Engineer: An arginine on one strand of our target, ribosomal protein S6 from Harpellales, meets both chains of this antibody Fv.

The target is: MPLYEILSISKAGLHKIIMGDLLKQTATKVLDQGGAVRGFMRMSNDQPLPYKIRKDKIWQTNGMYWAFHFYSNPTVANNLLIEMRKDDRVLRANLVKVGDKLNDYIKLKDKTIMPSV

The starting design is: VH: QVQLVQSGAEVKKPGSSVKVSCKASGYTFDDYDIHWVRQAPGQGLEWMGIIFTFYDVAYYNQRFKGRVTITADESTSTAYMELSSLRSEDTAVYYCARSPYGDYYLDYWGQGTLVTVSS VL: DIVMTQTPLSLSVTPGQPASISCRSSQSLLLSFGYNSLHWYLQKPGQSPQLLIYKASNRFSGVPDRFSGSGSGTDFTLKISRVEAEDVGVYYCMQSLILPRTFGQGTKLEIK

The two are predicted to dock like this:
């Protein structure tokens, strides 16, 4: 099974429980379809976006970046991406098959990935 | 210096529950995940589960399904593992250990907590 | 679950001599960019496990350079170039590719 990454931006200010439910939901969809979970990666705290993102007719100015790492067939991965993009907690989501992009990201973020203040 | 300091040894009766604590210091708690690993006397290491601390999301080894609960409290930098419906075969040393985000090797370990289950 | 198999399970070594421990996984631990999700730990008598080698070949901070790791995919080796008395204990490999994480059964190293 290939390794996939979904890079996601969620709405800022979501309570930890709400974010936890989102993460559980995404992992459960992979597990229920015979995939496997590697883990989750926090990319940032809540922070201003470089530009506004419109979600459900509301402009969002802040967000939180995170990644989900999992193993599945391509069909499960694409279906998960579609479901995530429909979720009202998610502003952006992109699916990447792990390769040069994730490897380059890991090298750049070998230290703590917390935003600089 | 990174430290994981666990609660003291416990003696429990079959059918009861145990809750072991793991207090972290020397680093930002939410920047690392916490794993729980146990070791029965004379046996090898058995991975019990992980909590992704920033998201407060736990995943468990299915061999403990329904009996293990892993939680964390960021405000006190403390992780917890609770094992319910204890049996004699749950007698073991229980360790907490942390891993970096994105990488899941266990770089620092707690001192271990002996839990003895006997009637 | 990924099964991790260590050989040998027990090893007696004369001080100053090399030692080699093998770890095999039931499926490849190699990610497409050369990341092997295989880590080595030492548990000295009466102590907690400690990280020796992460990602197959990287020595953790404070680990002597007589320890080295090699291998890729399904076959991995931990080598100690010159065994010292302080190296006594049980060595474990662990995979972190998928949940649940799994350990090898351990290799006990003793001094002759």
């Amino acid at each position: 099974m290939p390794l996939y990454e979904i890079l996601s931006i969620s709405k800022a200010g979501l309570h930890k429980i709400i974010m936890g439910d989102l993460l559980k939901q995404t992992a459960t969809k992979v597990l229920d379809q015979g995939g496997a979970v590697r883990g989750f990666m926090r990319m940032s705290n809540d922070q201003p976006l470089p530009y506004k993102i419109r979600k459900d007719k509301i402009w969002q100015t802040n967000g939180m970046y995170w990644a989900f790492h999992f193993y599945s067939n391509p069909t499960v991965a694409n279906n998960l991406l579609i479901e995530m993009r429909k979720d009202d907690r998610v502003l952006r989501a992109n699916l990447v098959k792990v390769g040069d992009k994730l490897n380059d990201y890991i090298k750049l973020k070998d230290k703590t990935i917390m935003p600089s203040v | 210096q990174v430290q994981l300091v666990q609660s003291g040894a416990e003696v429990k009766k079959p059918g009861s529950s145990v809750k072991v604590s793991c207090k972290a210091s020397g680093y930002t708690f939410d920047d690392y995940d916490i794993h729980w690993v146990r070791q029965a006397p004379g046996q090898g290491l058995e991975w019990m589960g992980i909590i992704f601390t920033f998201y407060d999301v736990a995943y468990y080894n299915q061999r403990f399904k329904g009996r293990v609960t892993i939680t964390a409290d960021e405000s006190t930098s403390t992780a917890y593992m609770e094992l319910s419906s204890l049996r004699s075969e749950d007698t073991a040393v229980y360790y907490c250990a942390r891993s970096p985000y994105g990488d899941y090797y266990l770089d620092y370990w707690g001192q271990g907590t002996l839990v003895t289950v006997s009637s | 679950d990924i099964v991790m198999t260590q050989t040998p399970l027990s090893l007696s070594v004369t001080p100053g001599q090399p030692a080699s421990i093998s770890c095999r996984s039931s499926q490849s631990l190699l990610l497409s960019f050369g990341y092997n999700s295989l880590h080595w730990y030492l548990q000295k008598p009466g102590q907690s496990p400690q990280l020796l080698i992460y990602k197959a070949s990287n020595r953790f901070s404070g680990v002597p350079d007589r320890f080295s790791g090699s291998g890729s995919g399904t076959d991995f080796t931990l080598k100690i170039s010159r065994v010292e008395a302080e190296d006594v204990g049980v060595y474990y490999c662990m995979q972190s590719l998928i949940l649940p994480r799994t350990f090898g059964q351990g290799t006990k190293l003793e001094i002759k």

Analyst: That is target R38, numbering each chain sequentially. The light chain and heavy-chain CDR-H3 gather around it, while CDR-H2 covers target G39 to R42 and a neighbouring helix. All structures and binding effects here are computed predictions rather than measurements.

Engineer: Does heavy-chain Y to F at position 104 hurt or help binding?

Analyst: It is predicted to hurt. The tyrosine lies against target R38 and hydrogen-bonds to the backbone of target F40. The mutant has no reliable pose, but phenylalanine lacks only the hydroxyl, which suggests that bond matters.

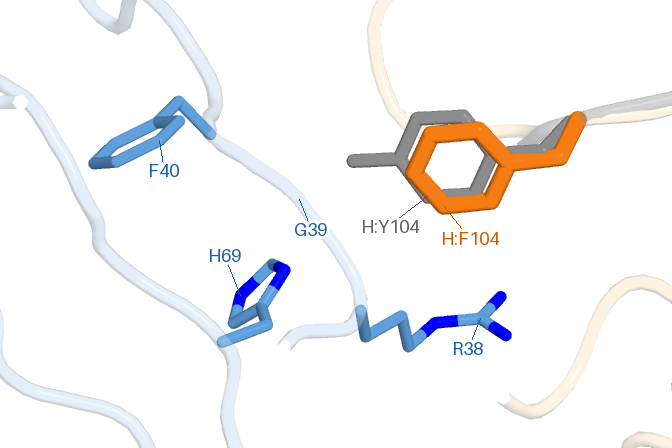
Heavy-chain Y to F at position 104, overlaid on the earlier pose, with the old side chain gray, the new one orange, and target R38, G39, F40 and H69 blue. Throughout, dashed lines are the polar contacts of just the one model drawn; the description keeps to bonds found in a majority of the models.

Engineer: Is light-chain R to W at position 101 a gain, a loss or neutral?

Analyst: A predicted loss. This CDR-L3 arginine hydrogen-bonds to the backbone of target R38. The mutant's placement is uncertain, though a rigid indole probably cannot reproduce arginine's flexible reach.

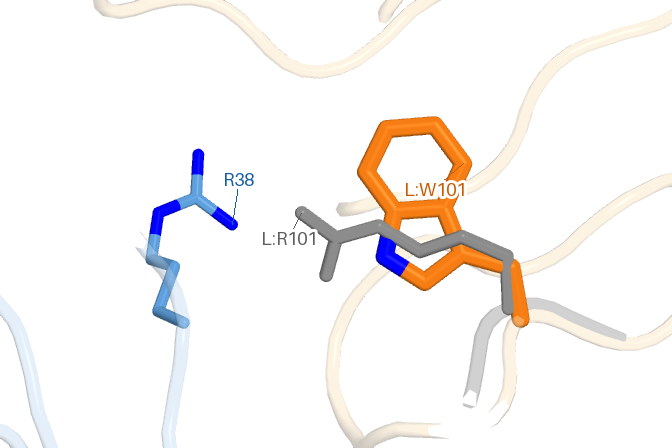
Light-chain R to W at position 101, overlaid on the earlier pose beside target R38.

Engineer: Is heavy-chain F to H at position 52 a neutral change?

Analyst: No, it is modelled as detrimental. The CDR-H2 phenylalanine rests on target G39 and F40, where glycine likely leaves a flat surface for a ring. Histidine yields no dependable pose and may be too polar there.

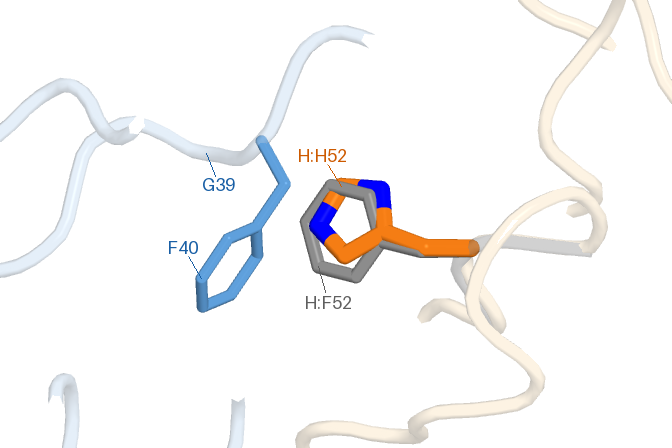
Heavy-chain F to H at position 52, overlaid on the earlier pose beside target G39 and F40.

Engineer: Does heavy-chain Y to L at position 101 gain or lose affinity?

Analyst: It gains predicted affinity and becomes the current lead. Both side chains lean on target R42 from CDR-H3, so the ring seems dispensable. Light-chain S32 loses its hydrogen bond to the backbone of target V98, and the contacts leave the gain unexplained.

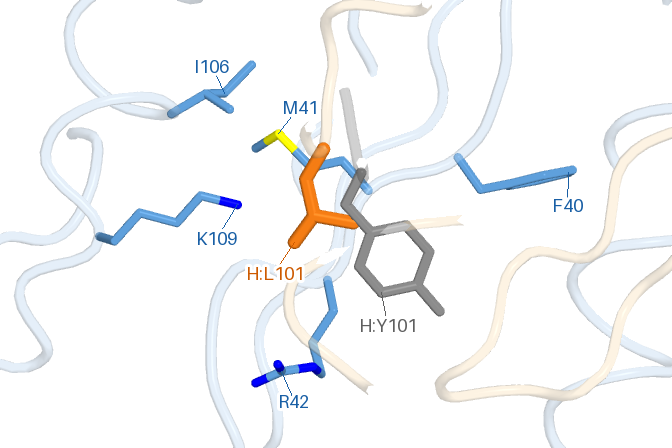
Heavy-chain Y to L at position 101, with target F40, M41 and R42.

Engineer: Does heavy-chain F to Y at position 52 help or hurt?

Analyst: It hurts predicted binding badly. Phenylalanine's contact with target G39 and F40 gives way to an uncertain pose. My inference is that the added hydroxyl finds neither room nor a partner.

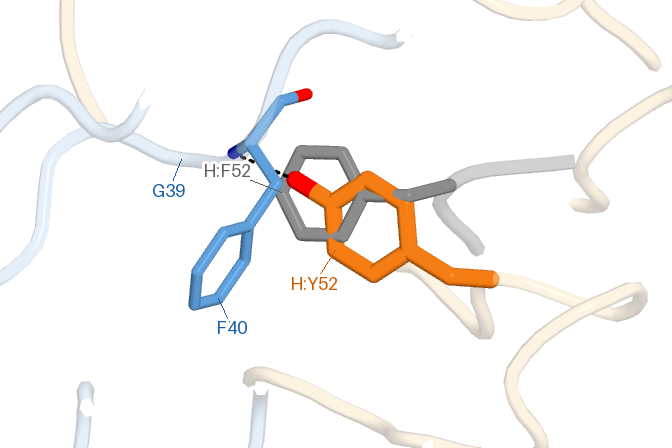
Heavy-chain F to Y at position 52, with target G39 and F40.

Engineer: How would you label heavy-chain L to N at position 101: gain, loss or neutral?

Analyst: A computed gain, so asparagine replaces leucine in the current lead. It keeps the contact with target R42 and adds a hydrogen bond to that residue's backbone, plausibly because a small amide suits an exposed strand. Elsewhere, heavy-chain F54 picks up target N45, and heavy-chain Y55 leaves target M64.

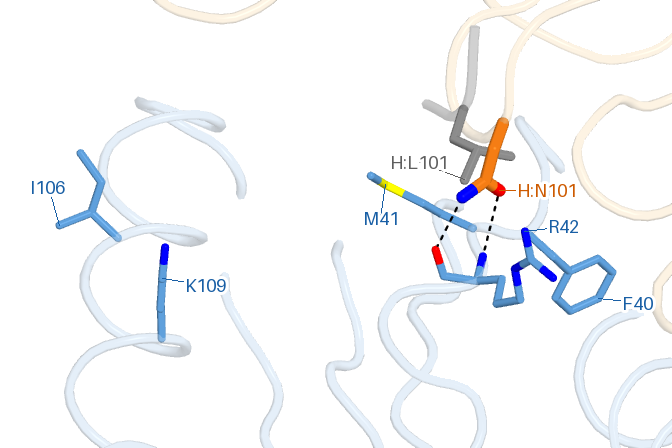
Heavy-chain L to N at position 101, with target F40, M41 and R42.

Engineer: Is heavy-chain F to E at position 52 neutral for binding?

Analyst: No, it is predicted to be severely detrimental. The ring covering target G39 and F40 is gone, and the mutant cannot be placed with confidence. Burying a carboxylate in its place would probably be costly.

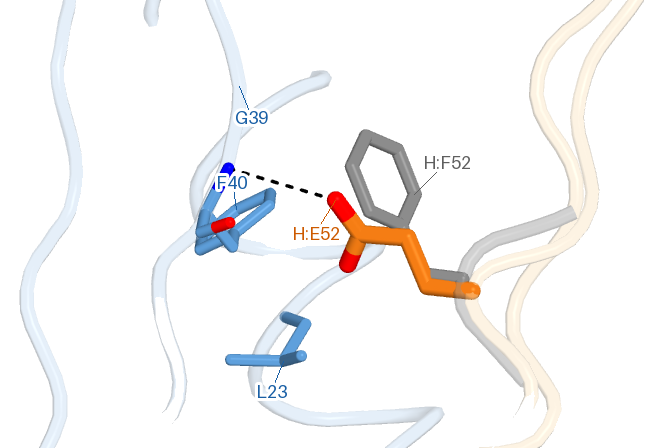
Heavy-chain F to E at position 52, with target L23, G39 and F40.

Engineer: Does light-chain L to F at position 31 gain or lose affinity against the current lead?

Analyst: It gains modelled affinity and is carried forward. In CDR-L1, leucine touches target L3, whereas phenylalanine also reaches target R38 and H69. The broader ring probably covers their flat side-chain groups better. Meanwhile, heavy-chain Y59 gains contact with target L31, and light-chain F33 loses target N103.

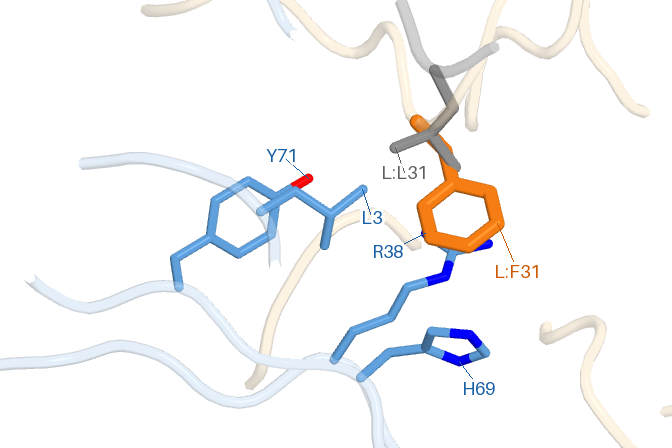
Light-chain L to F at position 31, with target L3, R38, H69 and Y71.

Engineer: Does heavy-chain F to V at position 52 hurt or help?

Analyst: It is expected to hurt. Valine holds no lasting contact with the target and seems too short to cover its G39 and F40. Neighbours adjust: heavy-chain Y104 meets target G39, while heavy-chain Y59 trades target L31 for F40 and a hydrogen bond to the target L23 backbone. That apparently fails to compensate.

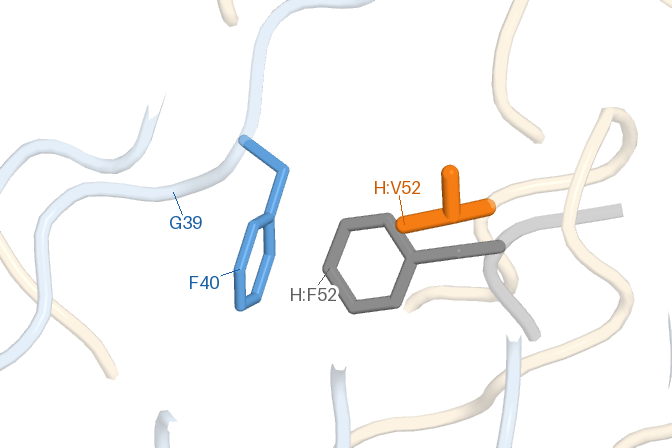
Heavy-chain F to V at position 52, with target G39 and F40.

Engineer: Gain, loss or neutral for light-chain Y to K at position 35?

Analyst: Neutral in the predictions, so the current lead stays. Tyrosine hydrogen-bonds to target R38, while lysine finds no stable partner. Light-chain F33 also loses target Y105, and light-chain L97 its backbone bond to target R38. The contacts do not explain why this costs so little.

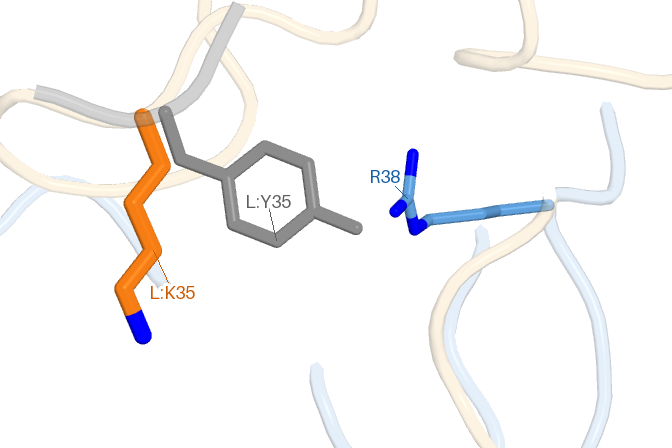
Light-chain Y to K at position 35, with target R38.

Engineer: Is heavy-chain Y to M at position 104 a neutral replacement?

Analyst: No, it is computed to be strongly detrimental. Methionine only grazes target R38, G39 and F40, giving up tyrosine's packing and its bond to the backbone. Together with the phenylalanine mutant, this suggests that both ring and hydroxyl contribute.

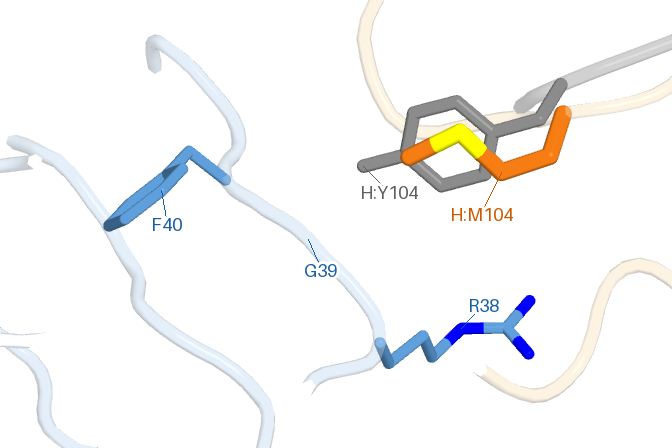
Heavy-chain Y to M at position 104, with target R38, G39 and F40.

Engineer: Does affinity rise or fall with heavy-chain G to F at position 102?

Analyst: Predicted affinity falls sharply. Glycine just brushes target R38, F40 and M41. Phenylalanine presses on target M41 and H69 and bonds through its backbone to target R38. Heavy-chain Y55 gains a bond to the target R42 backbone, and light-chain S32 and F33 reach target V98. However, heavy-chain N101 loses both its bond and its packing with target R42, and light-chain F31 loses target H69. The bulk seems to displace more valuable contacts than it adds.

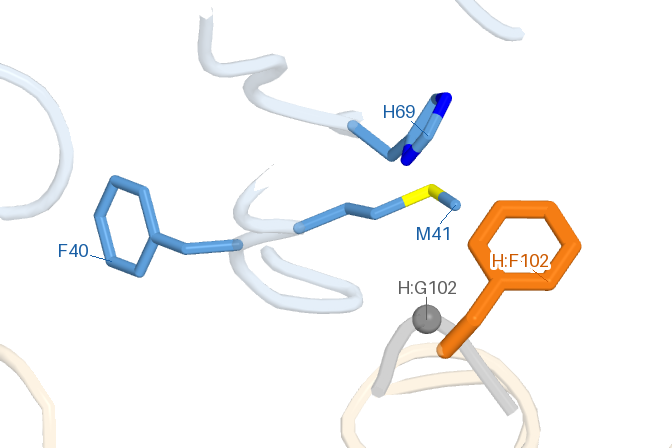
Heavy-chain G to F at position 102, with target F40, M41 and H69.

Engineer: Does heavy-chain Y to W at position 59 help or hurt?

Analyst: Neither, as modelled, so tyrosine stays. It sits against A27 and L31 on the target helix. Tryptophan meets target L23, K24, A27 and F40, while heavy-chain V57 loses target K24. The larger ring appears mainly to redistribute the packing.

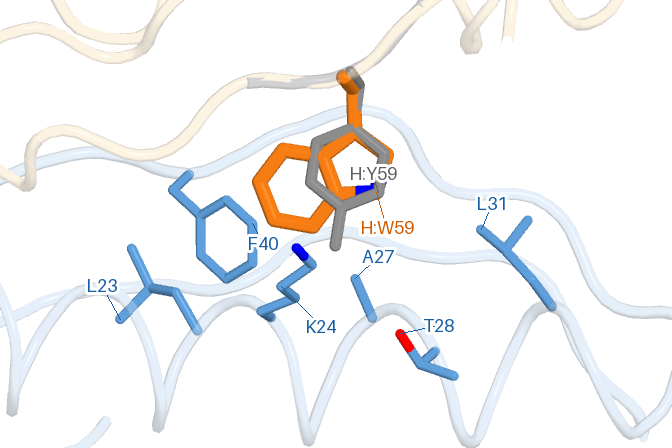
Heavy-chain Y to W at position 59, with target L23, K24, A27, L31 and F40.

Engineer: Would you call heavy-chain F to W at position 54 a gain, a loss or neutral?

Analyst: Neutral by prediction, and it is not kept. Either ring lies along target R42, which may be all this position needs. Tryptophan adds target M64, while light-chain F33 loses target Y105.

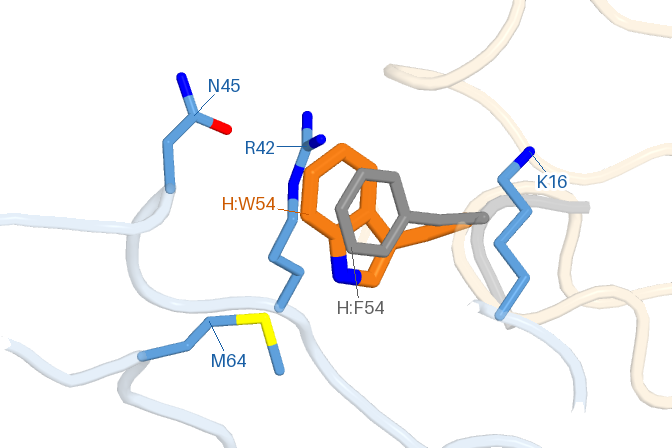
Heavy-chain F to W at position 54, with target K16, R42, N45 and M64.

Engineer: Is light-chain Y to E at position 35 neutral as far as binding goes?

Analyst: Yes, it is predicted to be neutral, and the current lead stands. A salt bridge replaces the hydrogen bond to target R38, while light-chain F33 and L97 lose the same contacts as with lysine. Since opposite charges fare alike, this position probably contributes little.

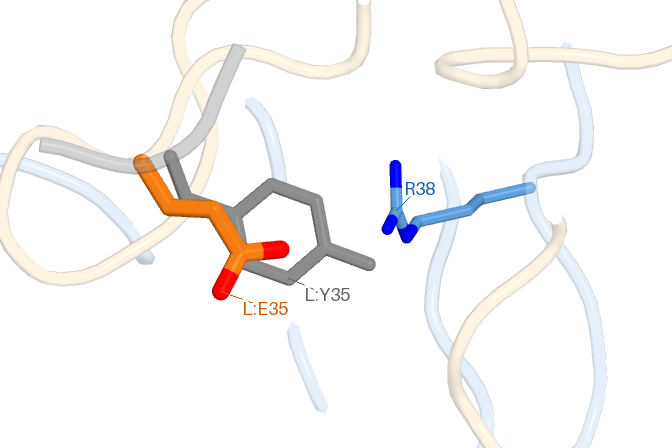
Light-chain Y to E at position 35, with target R38.

Engineer: Does heavy-chain D to W at position 30 gain or lose affinity?

Analyst: Neither; computed affinity is conserved, and aspartate stays. Its salt bridge from CDR-H1 to target K16 disappears, and tryptophan merely skims target R42. The bridge may be expendable because heavy-chain E74 also pairs with that lysine.

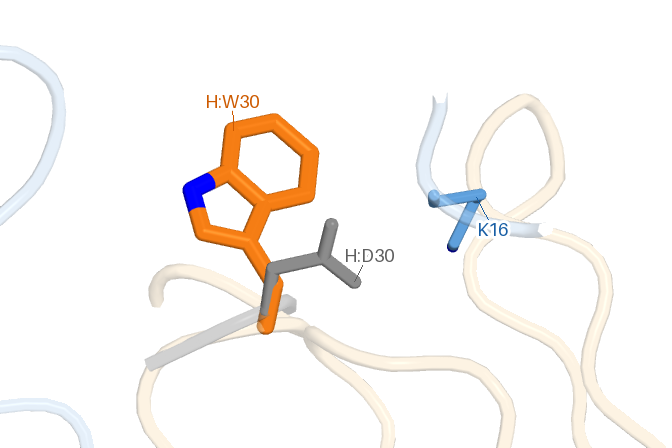
Heavy-chain D to W at position 30, with target K16.

Engineer: Which design comes out best overall?

Analyst: The best is: VH: QVQLVQSGAEVKKPGSSVKVSCKASGYTFDDYDIHWVRQAPGQGLEWMGIIFTFYDVAYYNQRFKGRVTITADESTSTAYMELSSLRSEDTAVYYCARSPNGDYYLDYWGQGTLVTVSS VL: DIVMTQTPLSLSVTPGQPASISCRSSQSLLFSFGYNSLHWYLQKPGQSPQLLIYKASNRFSGVPDRFSGSGSGTDFTLKISRVEAEDVGVYYCMQSLILPRTFGQGTKLEIK

It combines heavy-chain Y to N at position 101, reached through leucine, with light-chain L to F at position 31. Its predicted binding is far better than the start's, and its interface is modelled with confidence.

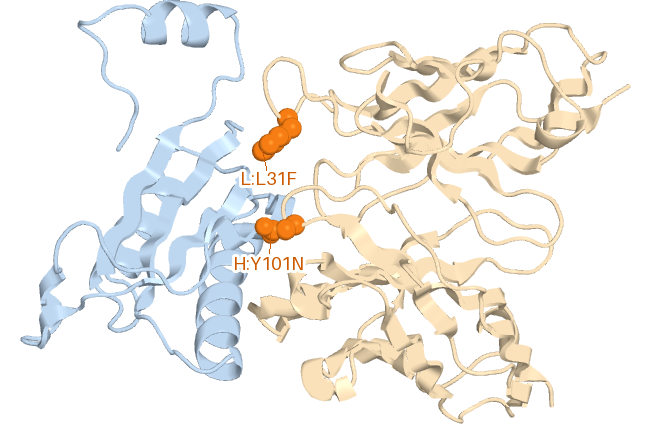
The whole final complex, with the target pale blue, the binder pale orange and the side chains that differ from the start as orange spheres.

Engineer: So what does this target want from a binder?

Analyst: The predictions favor a close fit along the target strand from R38 to R42. On the heavy chain, that means a plain phenyl ring at 52 over target G39 and F40, a tyrosine at 104 and a small amide at 101 to hydrogen-bond with the target backbone, and glycine rather than a bulky ring at 102. On the light chain, they favor arginine at 101 to reach the target R38 backbone, and phenylalanine at 31 to span target L3, R38 and H69.

Heavy-chain positions 30, 54 and 59 accept tryptophan, and light-chain position 35 accepts either charge, all without predicted benefit, so an extra contact or salt bridge need not be an improvement. The changes to avoid are polar, charged or smaller side chains at heavy-chain 52, removal of the side-chain hydrogen bonds to the strand's backbone, and bulk that unsettles well-placed neighbours.